Interviewer: The target is a RelE/ParE family toxin from a type II toxin-antitoxin system of Betaproteobacteria: MQWKFKTYVSPTGRAEVQDEIDALEVEVSIGFQVRIRYLATTPKNDWKKPHARKLQGVKDVYEIRFKANGVEFRPLGYFGPNEGEFTILIWAYKKQDIYDPANAIKSADKRRKQIVEGKGECTDLQIDGVNFPPIEE

The starting design is an 82-residue minibinder: SEEEKIKFLKKLYEELKNLTSEELEKEDDKRFEIAVKILLILYKLKAKSKNPEEVKQIIEDTMENYISILRLIAEIYDEENQ

A model of the two together, with the target as the first chain:
């Protein structure tokens, strides 16, 4: 089983999360790719520390956890909208145990609801213009 | 030369494997730094290589090794938090 990764697209059609990922320093992007490849073959019940975590106080939001260049990155997402999919809702990191952006969790919750309600969309996660992770076969 | 770069990368790969077998949890930042350096060099080498399939295989082996380390770290974490 392999999760298909997607990124949030705003109601006005802006692919903000994909743009953040495209702008990553190459070292950070490689670290992200390794984490995503690992998590893509990880059952939902095993999305837990140290490489992921289900957030408390919000419905169905998970964080992906990786460190790169001394920064603790915490992209937030949820399992959906379709079966076998995980959508990254917002790009975030932690500084001294505080999310940046500070409203990351609220924004993730709002963006998840937008997708569920049909007001927001998502698109396949791409690295260098190609879906990531690559389809196994 | 490309051959010298490949030989150097194979030495770094063996160093990465040795570190992971001995200091799995304590050296996560160090393993990450080495793995990222290896992968960055390999991606640049693949783009310019006369033999991209060999470089591709080394990239895949390096990725699989690091993913296996992430899996072992998760297993140790689970045991410590039982």
């Amino acid at each position: 089983m392999q999760w298909k990764f997607k990124t949030y697209v705003s109601p006005t059609g802006r692919a903000e999360v994909q743009d953040e990922i495209d702008a990553l320093e190459v070292e950070v992007s490689i670290g992200f790719q390794v984490r995503i490849r690992y998590l893509a073959t990880t059952p939902k019940n095993d999305w837990k520390k140290p490489h992921a975590r289900k957030l408390q106080g919000v419905k169905d939001v998970y964080e992906i956890r990786f460190k790169a260049n001394g920064v603790e990155f915490r992209p937030l997402g949820y399992f959906g909208p379709n079966e076998g999919e995980f959508t990254i809702l917002i790009w975030a990191y932690k500084k001294q145990d505080i999310y940046d952006p500070a409203n990351a969790i609220k924004s993730a919750d709002k963006r998840r609801k937008q997708i569920v309600e049909g007001k927001g969309e998502c698109t396949d996660l791409q690295i260098d213009g190609v879906n990531f992770p690559p389809i196994e076969e | 030369s490309e051959e010298e770069k490949i030989k150097f990368l194979k030495k770094l790969y063996e160093e990465l494997k040795n570190l992971t077998s001995e200091e799995l949890e304590k050296e996560d930042d160090k393993r990450f730094e080495i793995a990222v350096k290896i992968l960055l060099i390999l991606y640049k080498l693949k783009a310019k290589s006369k033999n991209p399939e060999e470089v591709k295989q080394i990239i895949e082996d390096t990725m699989e090794n690091y993913i296996s380390i992430l899996r072992l770290i998760a297993e140790i974490y689970d045991e410590e938090n039982q």

How does it sit?

Designer: Its second and third helices lie against a target helix and neighboring loops and strands. Binder L39 and L40 cover target I30, while I67, L70 and R71 gather around target Y38. Binder D29, E60 and D78 form salt bridges with target K67, R37 and K48, respectively. All structures and binding effects here are predictions, not measurements, and may be mistaken.

Interviewer: What happens with the replacements R31K, M63Y and Y66R?

Designer: This design underperforms the starting sequence in silico. Originally, binder R31 has no stable contact, M63 grazes target V34 and R37, and Y66 rests on V34. The new design has no reliable pose, so the cause is unclear.

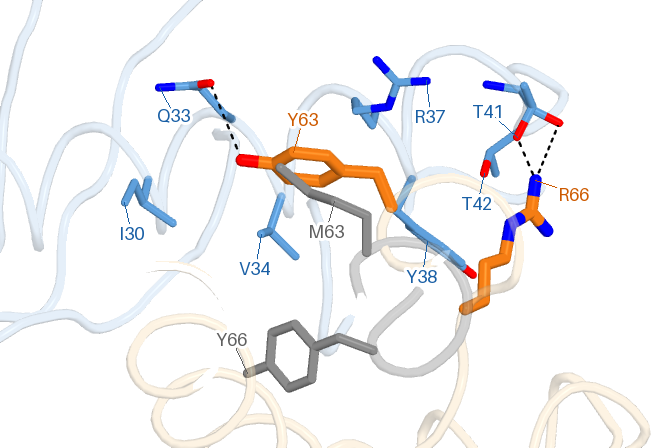
M63Y and Y66R near target V34 and R37, with old side chains gray, new ones orange and target residues blue. These views use one predicted model apiece and draw its polar contacts as dashes; the text counts only contacts that most of the models share.

Interviewer: And F32P?

Designer: It performs about the same in silico, so the parent sequence, meaning the best so far, stays. Binder F32 lies against target G31 and A68, whereas proline only brushes R35. The ring seems dispensable.

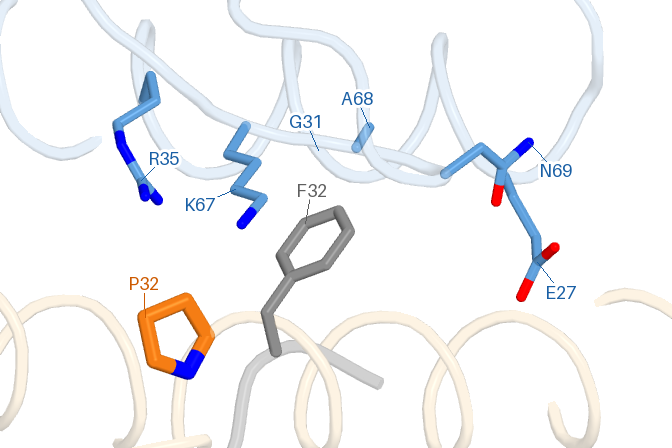
F32P near target G31, R35 and A68.

Interviewer: What about L40T?

Designer: Again, there is no real change in silico. Leucine covers target V26 and I30; the shorter threonine just skims them and E27. Binder F32 gains contact with target H51, possibly compensating. Leucine stays.

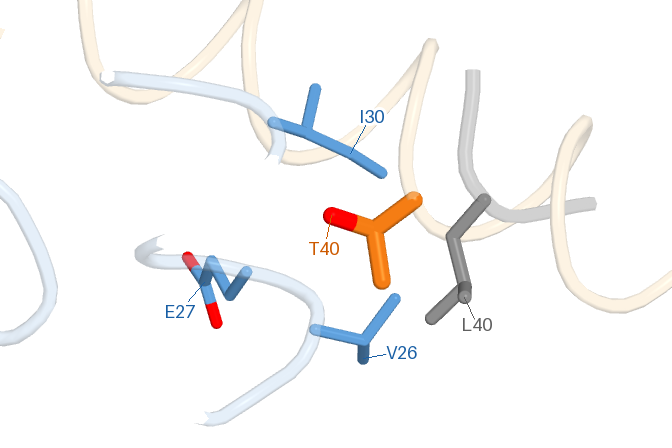
L40T beside target V26, E27 and I30.

Interviewer: How do F32Q and M63F fare together?

Designer: The design outperforms in silico and becomes the parent sequence. Binder Q32 trades ring packing for hydrogen bonds to target R35 and the backbone of K67. F63 lies against target Q33, V34 and R37, a patch methionine hardly reaches. Either replacement could be responsible.

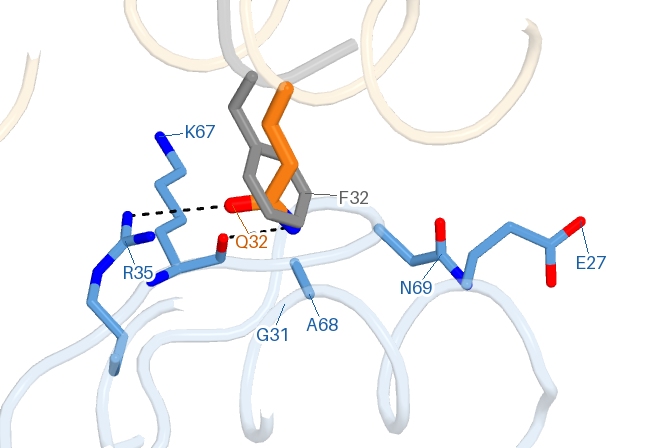
F32Q near target G31, R35 and K67.

Interviewer: What does A74S do?

Designer: It underperforms in silico. Both side chains make only glancing contact with target Y38, P50 and H51, so the contacts offer no explanation. Serine's lower helix propensity might matter.

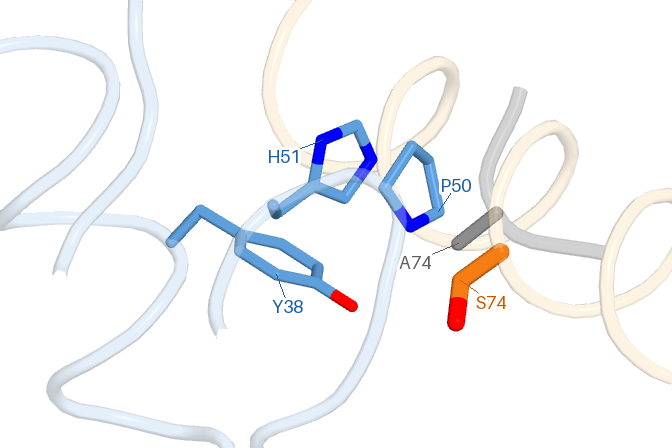
A74S facing target Y38, P50 and H51.

Interviewer: And F63N?

Designer: In silico it underperforms badly. The ring that covers target Q33, V34 and R37 is gone, and no dependable pose remains. A small polar amide is probably a poor cover for valine and the hydrocarbon stretches of its neighbors.

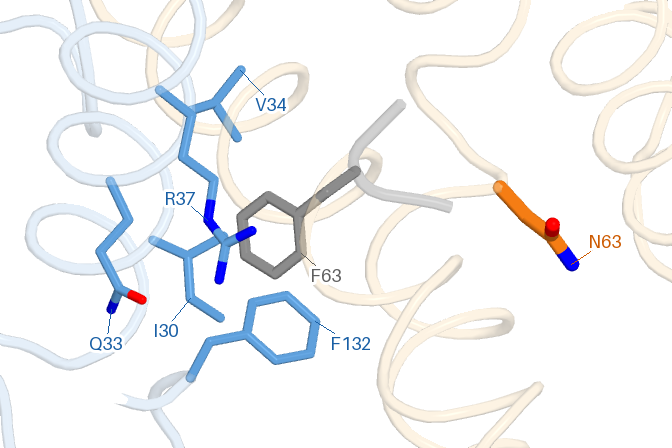
F63N, overlaid on the earlier design's pose, near target Q33, V34 and R37.

Interviewer: What comes of D28A?

Designer: It outperforms by a wide margin in silico, giving a new parent sequence. Aspartate forms a salt bridge with target R35, while alanine scarcely reaches R35 and H51. Binder Q32 moves its backbone hydrogen bond from target K67 to G31 and nestles against that glycine, and binder Y43 meets target I30. Binder D29 loses its salt bridge to target K67, and binder Y66 leaves target V34. I infer that alanine permits a seating worth more than the lost contacts.

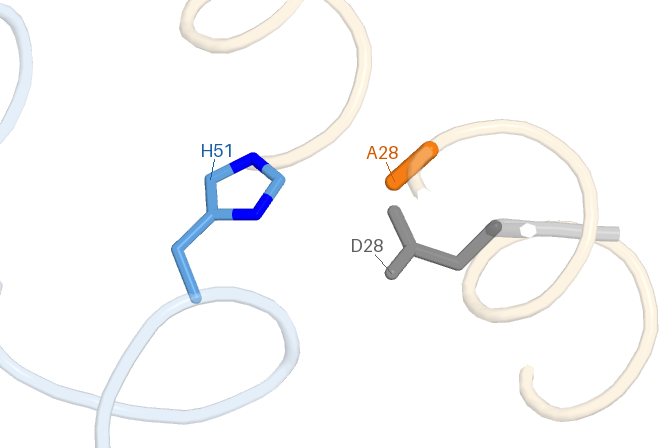
D28A near target H51, with the old binder overlaid on the new pose.

Interviewer: How about E25K with E33R?

Designer: That pair heavily underperforms in silico. Binder E25 touches target P50 and pairs with R65; lysine does neither, and its charge could be repelled. Binder position 33 has no lasting contact either way. Some contacts appear elsewhere, but binder Q32 leaves target G31 and binder D29 leaves target K67.

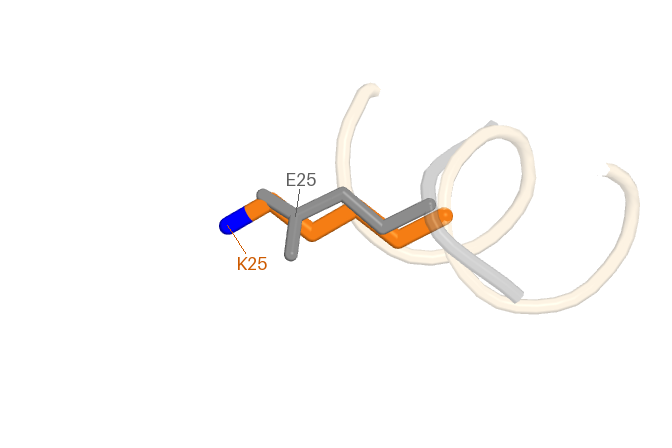
E25K, with the old binder overlaid on the new pose and no target residue close enough to draw.

Interviewer: And E25N alone?

Designer: The design underperforms in silico. The shorter, neutral asparagine loses the salt bridge to target R65 and only grazes P50. This suggests that glutamate's charge and reach are useful here.

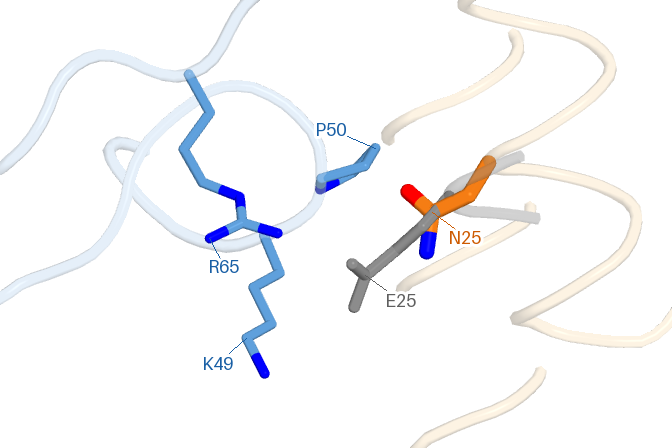
E25N near target P50 and R65.

Interviewer: What happens with R71F, A74Y and Y77D?

Designer: Together they underperform sharply in silico. Binder F71 touches target Y38 and T41 but cannot make arginine's hydrogen bond to T41. Y74 presses against target Y38, P50 and H51, which alanine only skims, and D77 gives up tyrosine's contact with target K49 and P50. Binder L70 also loses its backbone hydrogen bond to target H51. The bulk at 74 may push the helix away, though no replacement is isolated.

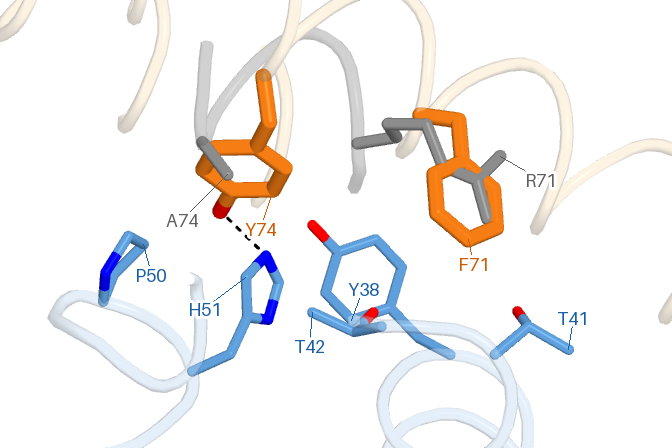
A74Y and R71F around target Y38, T41, P50 and H51.

Interviewer: What about V36L and L39R?

Designer: In silico, this design greatly underperforms. In the parent sequence, both positions contact target I30, and V36 also meets target E27. Afterward the pose is uncertain. Crowding at 36 or a charge against isoleucine could explain it.

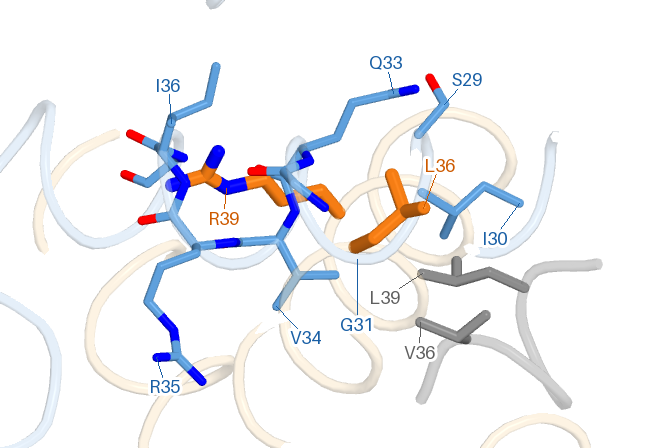
V36L and L39R, overlaid on the earlier design's pose, near target I30 and V34.

Interviewer: And A28E, D29E and L39N?

Designer: The combination underperforms in silico. Binder E28 gains a salt bridge to target R35 and contacts P50 and H51. E29 adds a salt bridge to target K67 but approaches the like-charged target E72. N39 only brushes target I30 and V34, weakening leucine's cover of I30. Meanwhile binder Q32 loses its hydrogen bond to target R35 and its packing against G31. The added salt bridges apparently do not repay these costs.

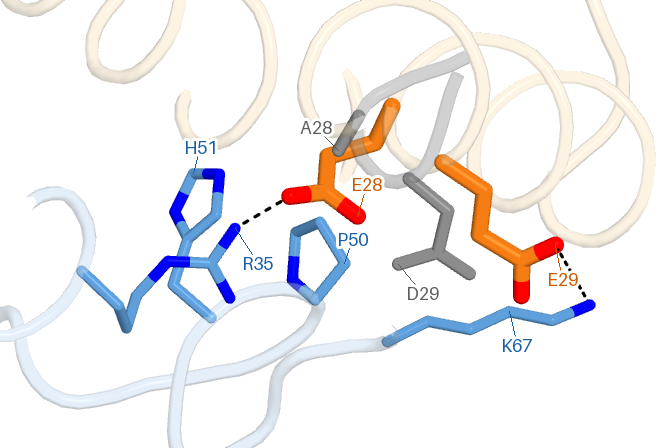
A28E and D29E near target R35, H51 and K67.

Interviewer: What does E60K do?

Designer: It underperforms severely in silico. Binder E60 pairs with target R37, and with lysine there is no trustworthy pose. The likely reason is that an attraction becomes a repulsion.

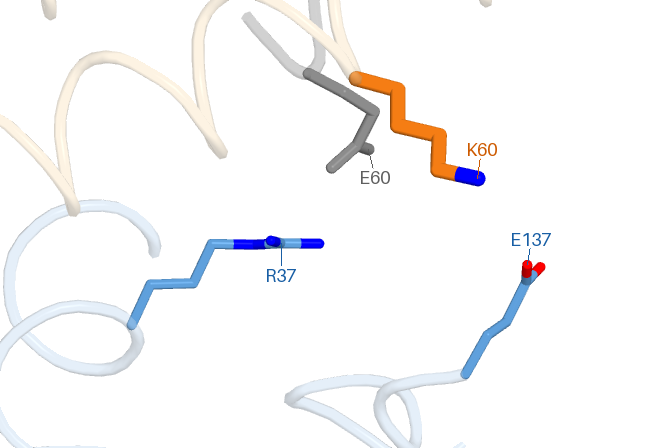
E60K near target R37 and E137.

Interviewer: And E60A with A74I?

Designer: This also underperforms by a long way in silico, with no settled pose. Alanine cannot pair with target R37, and isoleucine adds branched bulk where binder A74 skims target Y38, P50 and H51. Either could be harmful.

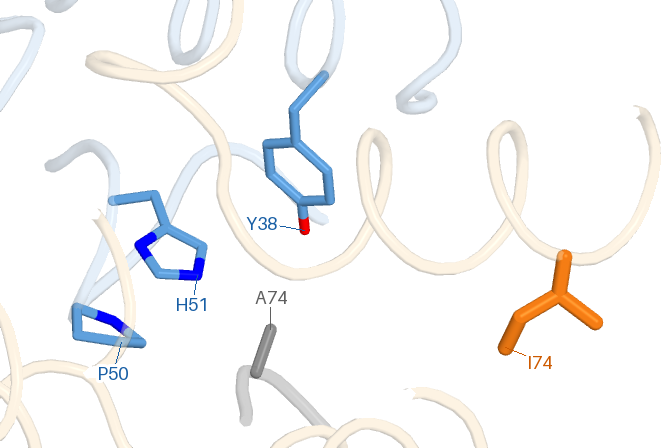
A74I, overlaid on the earlier design's pose, beside target Y38, P50 and H51.

Interviewer: How do E54K, I67V and L70N fare?

Designer: The design outperforms in silico, and all three replacements enter the parent sequence. Binder position 54 makes no stable contact before or after, and V67 keeps isoleucine's contacts with target R37 and Y38. N70 retains leucine's packing against target Y38 and H51 and the backbone hydrogen bond to H51, while adding hydrogen bonds to R35 and H51. An amide plausibly suits those polar partners, but its share of the gain is unknown.

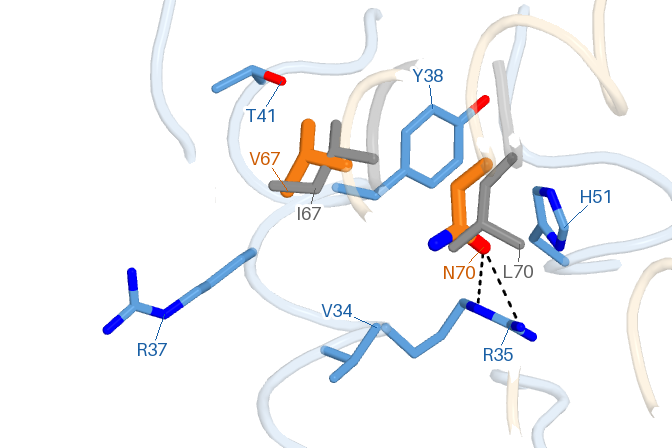
L70N and I67V near target R35, R37, Y38 and H51.

Interviewer: What about F63K, V67I and N70L?

Designer: They markedly underperform in silico, and the pose becomes unreliable. The parent sequence has these positions covering the target from Q33 to Y38 and reaching H51. Binder I67 and L70 are tolerated in earlier designs, so I suspect K63, which swaps the ring for a positive charge near target R37.

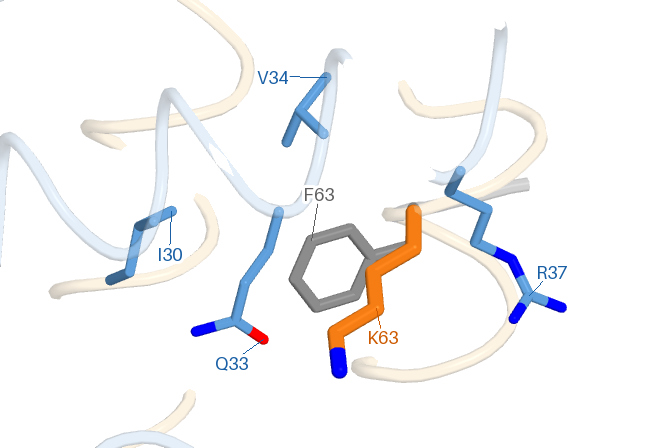
F63K near target Q33, V34 and R37.

Interviewer: And L39M, K46R and N70Y?

Designer: This design underperforms in silico. Binder M39 still touches target I30, and position 46 has no stable contact in either form. Y70 spreads across target V34, R35, Y38 and H51 and keeps the backbone hydrogen bond, but lacks asparagine's side-chain bonds. Binder E25 also loses its salt bridge to target R65. Those polar losses may outweigh the broader packing.

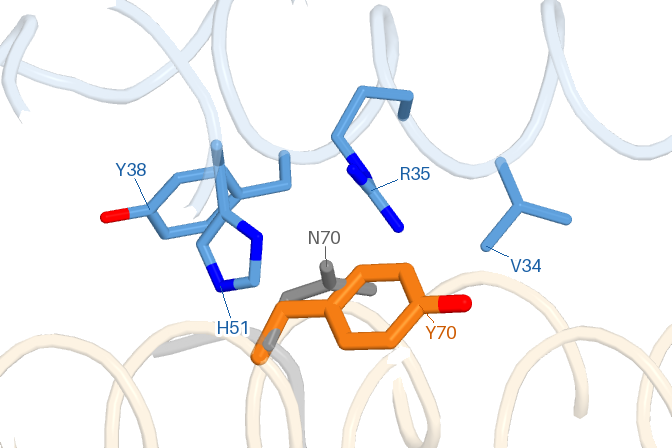
N70Y among target V34, R35, Y38 and H51.

Interviewer: What happens with L40M, E60R and R71E?

Designer: In silico they underperform drastically, leaving no credible pose. In the parent sequence, L40 covers target V26, E27, I30 and F132, E60 pairs with target R37, and R71 contacts target Y38 and T41. Placing arginine opposite R37 echoes E60K, although the other replacements may contribute.

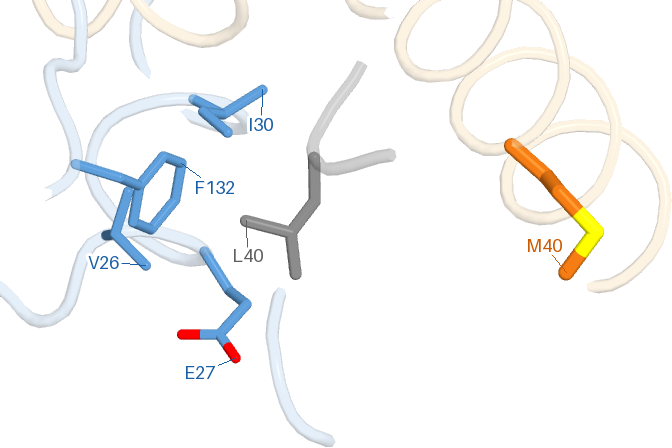
L40M, overlaid on the earlier design's pose, near target V26, I30 and F132.

Interviewer: Which design is best overall?

Designer: The one carrying D28A, F32Q, E54K, M63F, I67V and L70N. It far outperforms the start in silico, and its interface is predicted with confidence. Its sequence is: SEEEKIKFLKKLYEELKNLTSEELEKEADKRQEIAVKILLILYKLKAKSKNPEKVKQIIEDTFENYVSINRLIAEIYDEENQ

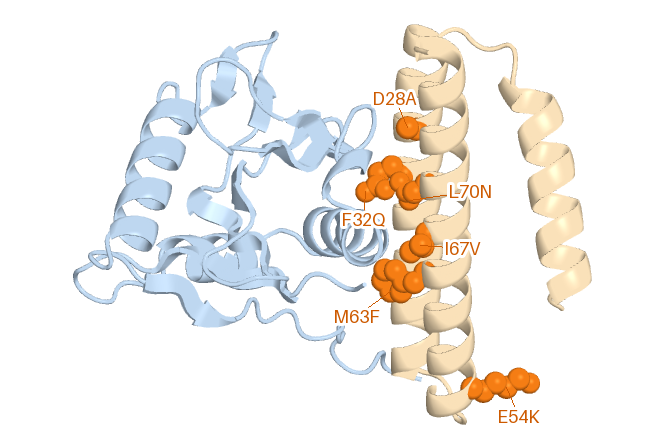
The final complex, with the target pale blue, the binder pale orange and side chains that differ from the start as orange spheres.

Interviewer: What does this target want from a binder?

Designer: The predictions favor nonpolar cover along the target helix: binder V36, L39, L40 and Y43 around target I30, F63 over target V34, and V67 against target R37 and Y38. Position 40 has some latitude, since threonine is tolerated in the starting design.

They also favor glutamates at binder 25 and 60, facing target R65 and R37, and alanines at 28 and 74. The best design places amides at 32 and 70, both bonding to target R35, though each arrives with other replacements. It keeps binder R71 bonded to target T41, Y77 against target K49 and P50, and D78 paired with target K48.

They argue against positive charge at 60 and small polar residues at 63, and, less directly, against positive charge at 25 or 63, polar residues at 39 and bulk at 74. More salt bridges do not guarantee stronger predicted binding: at position 28, the design does much better in silico without one.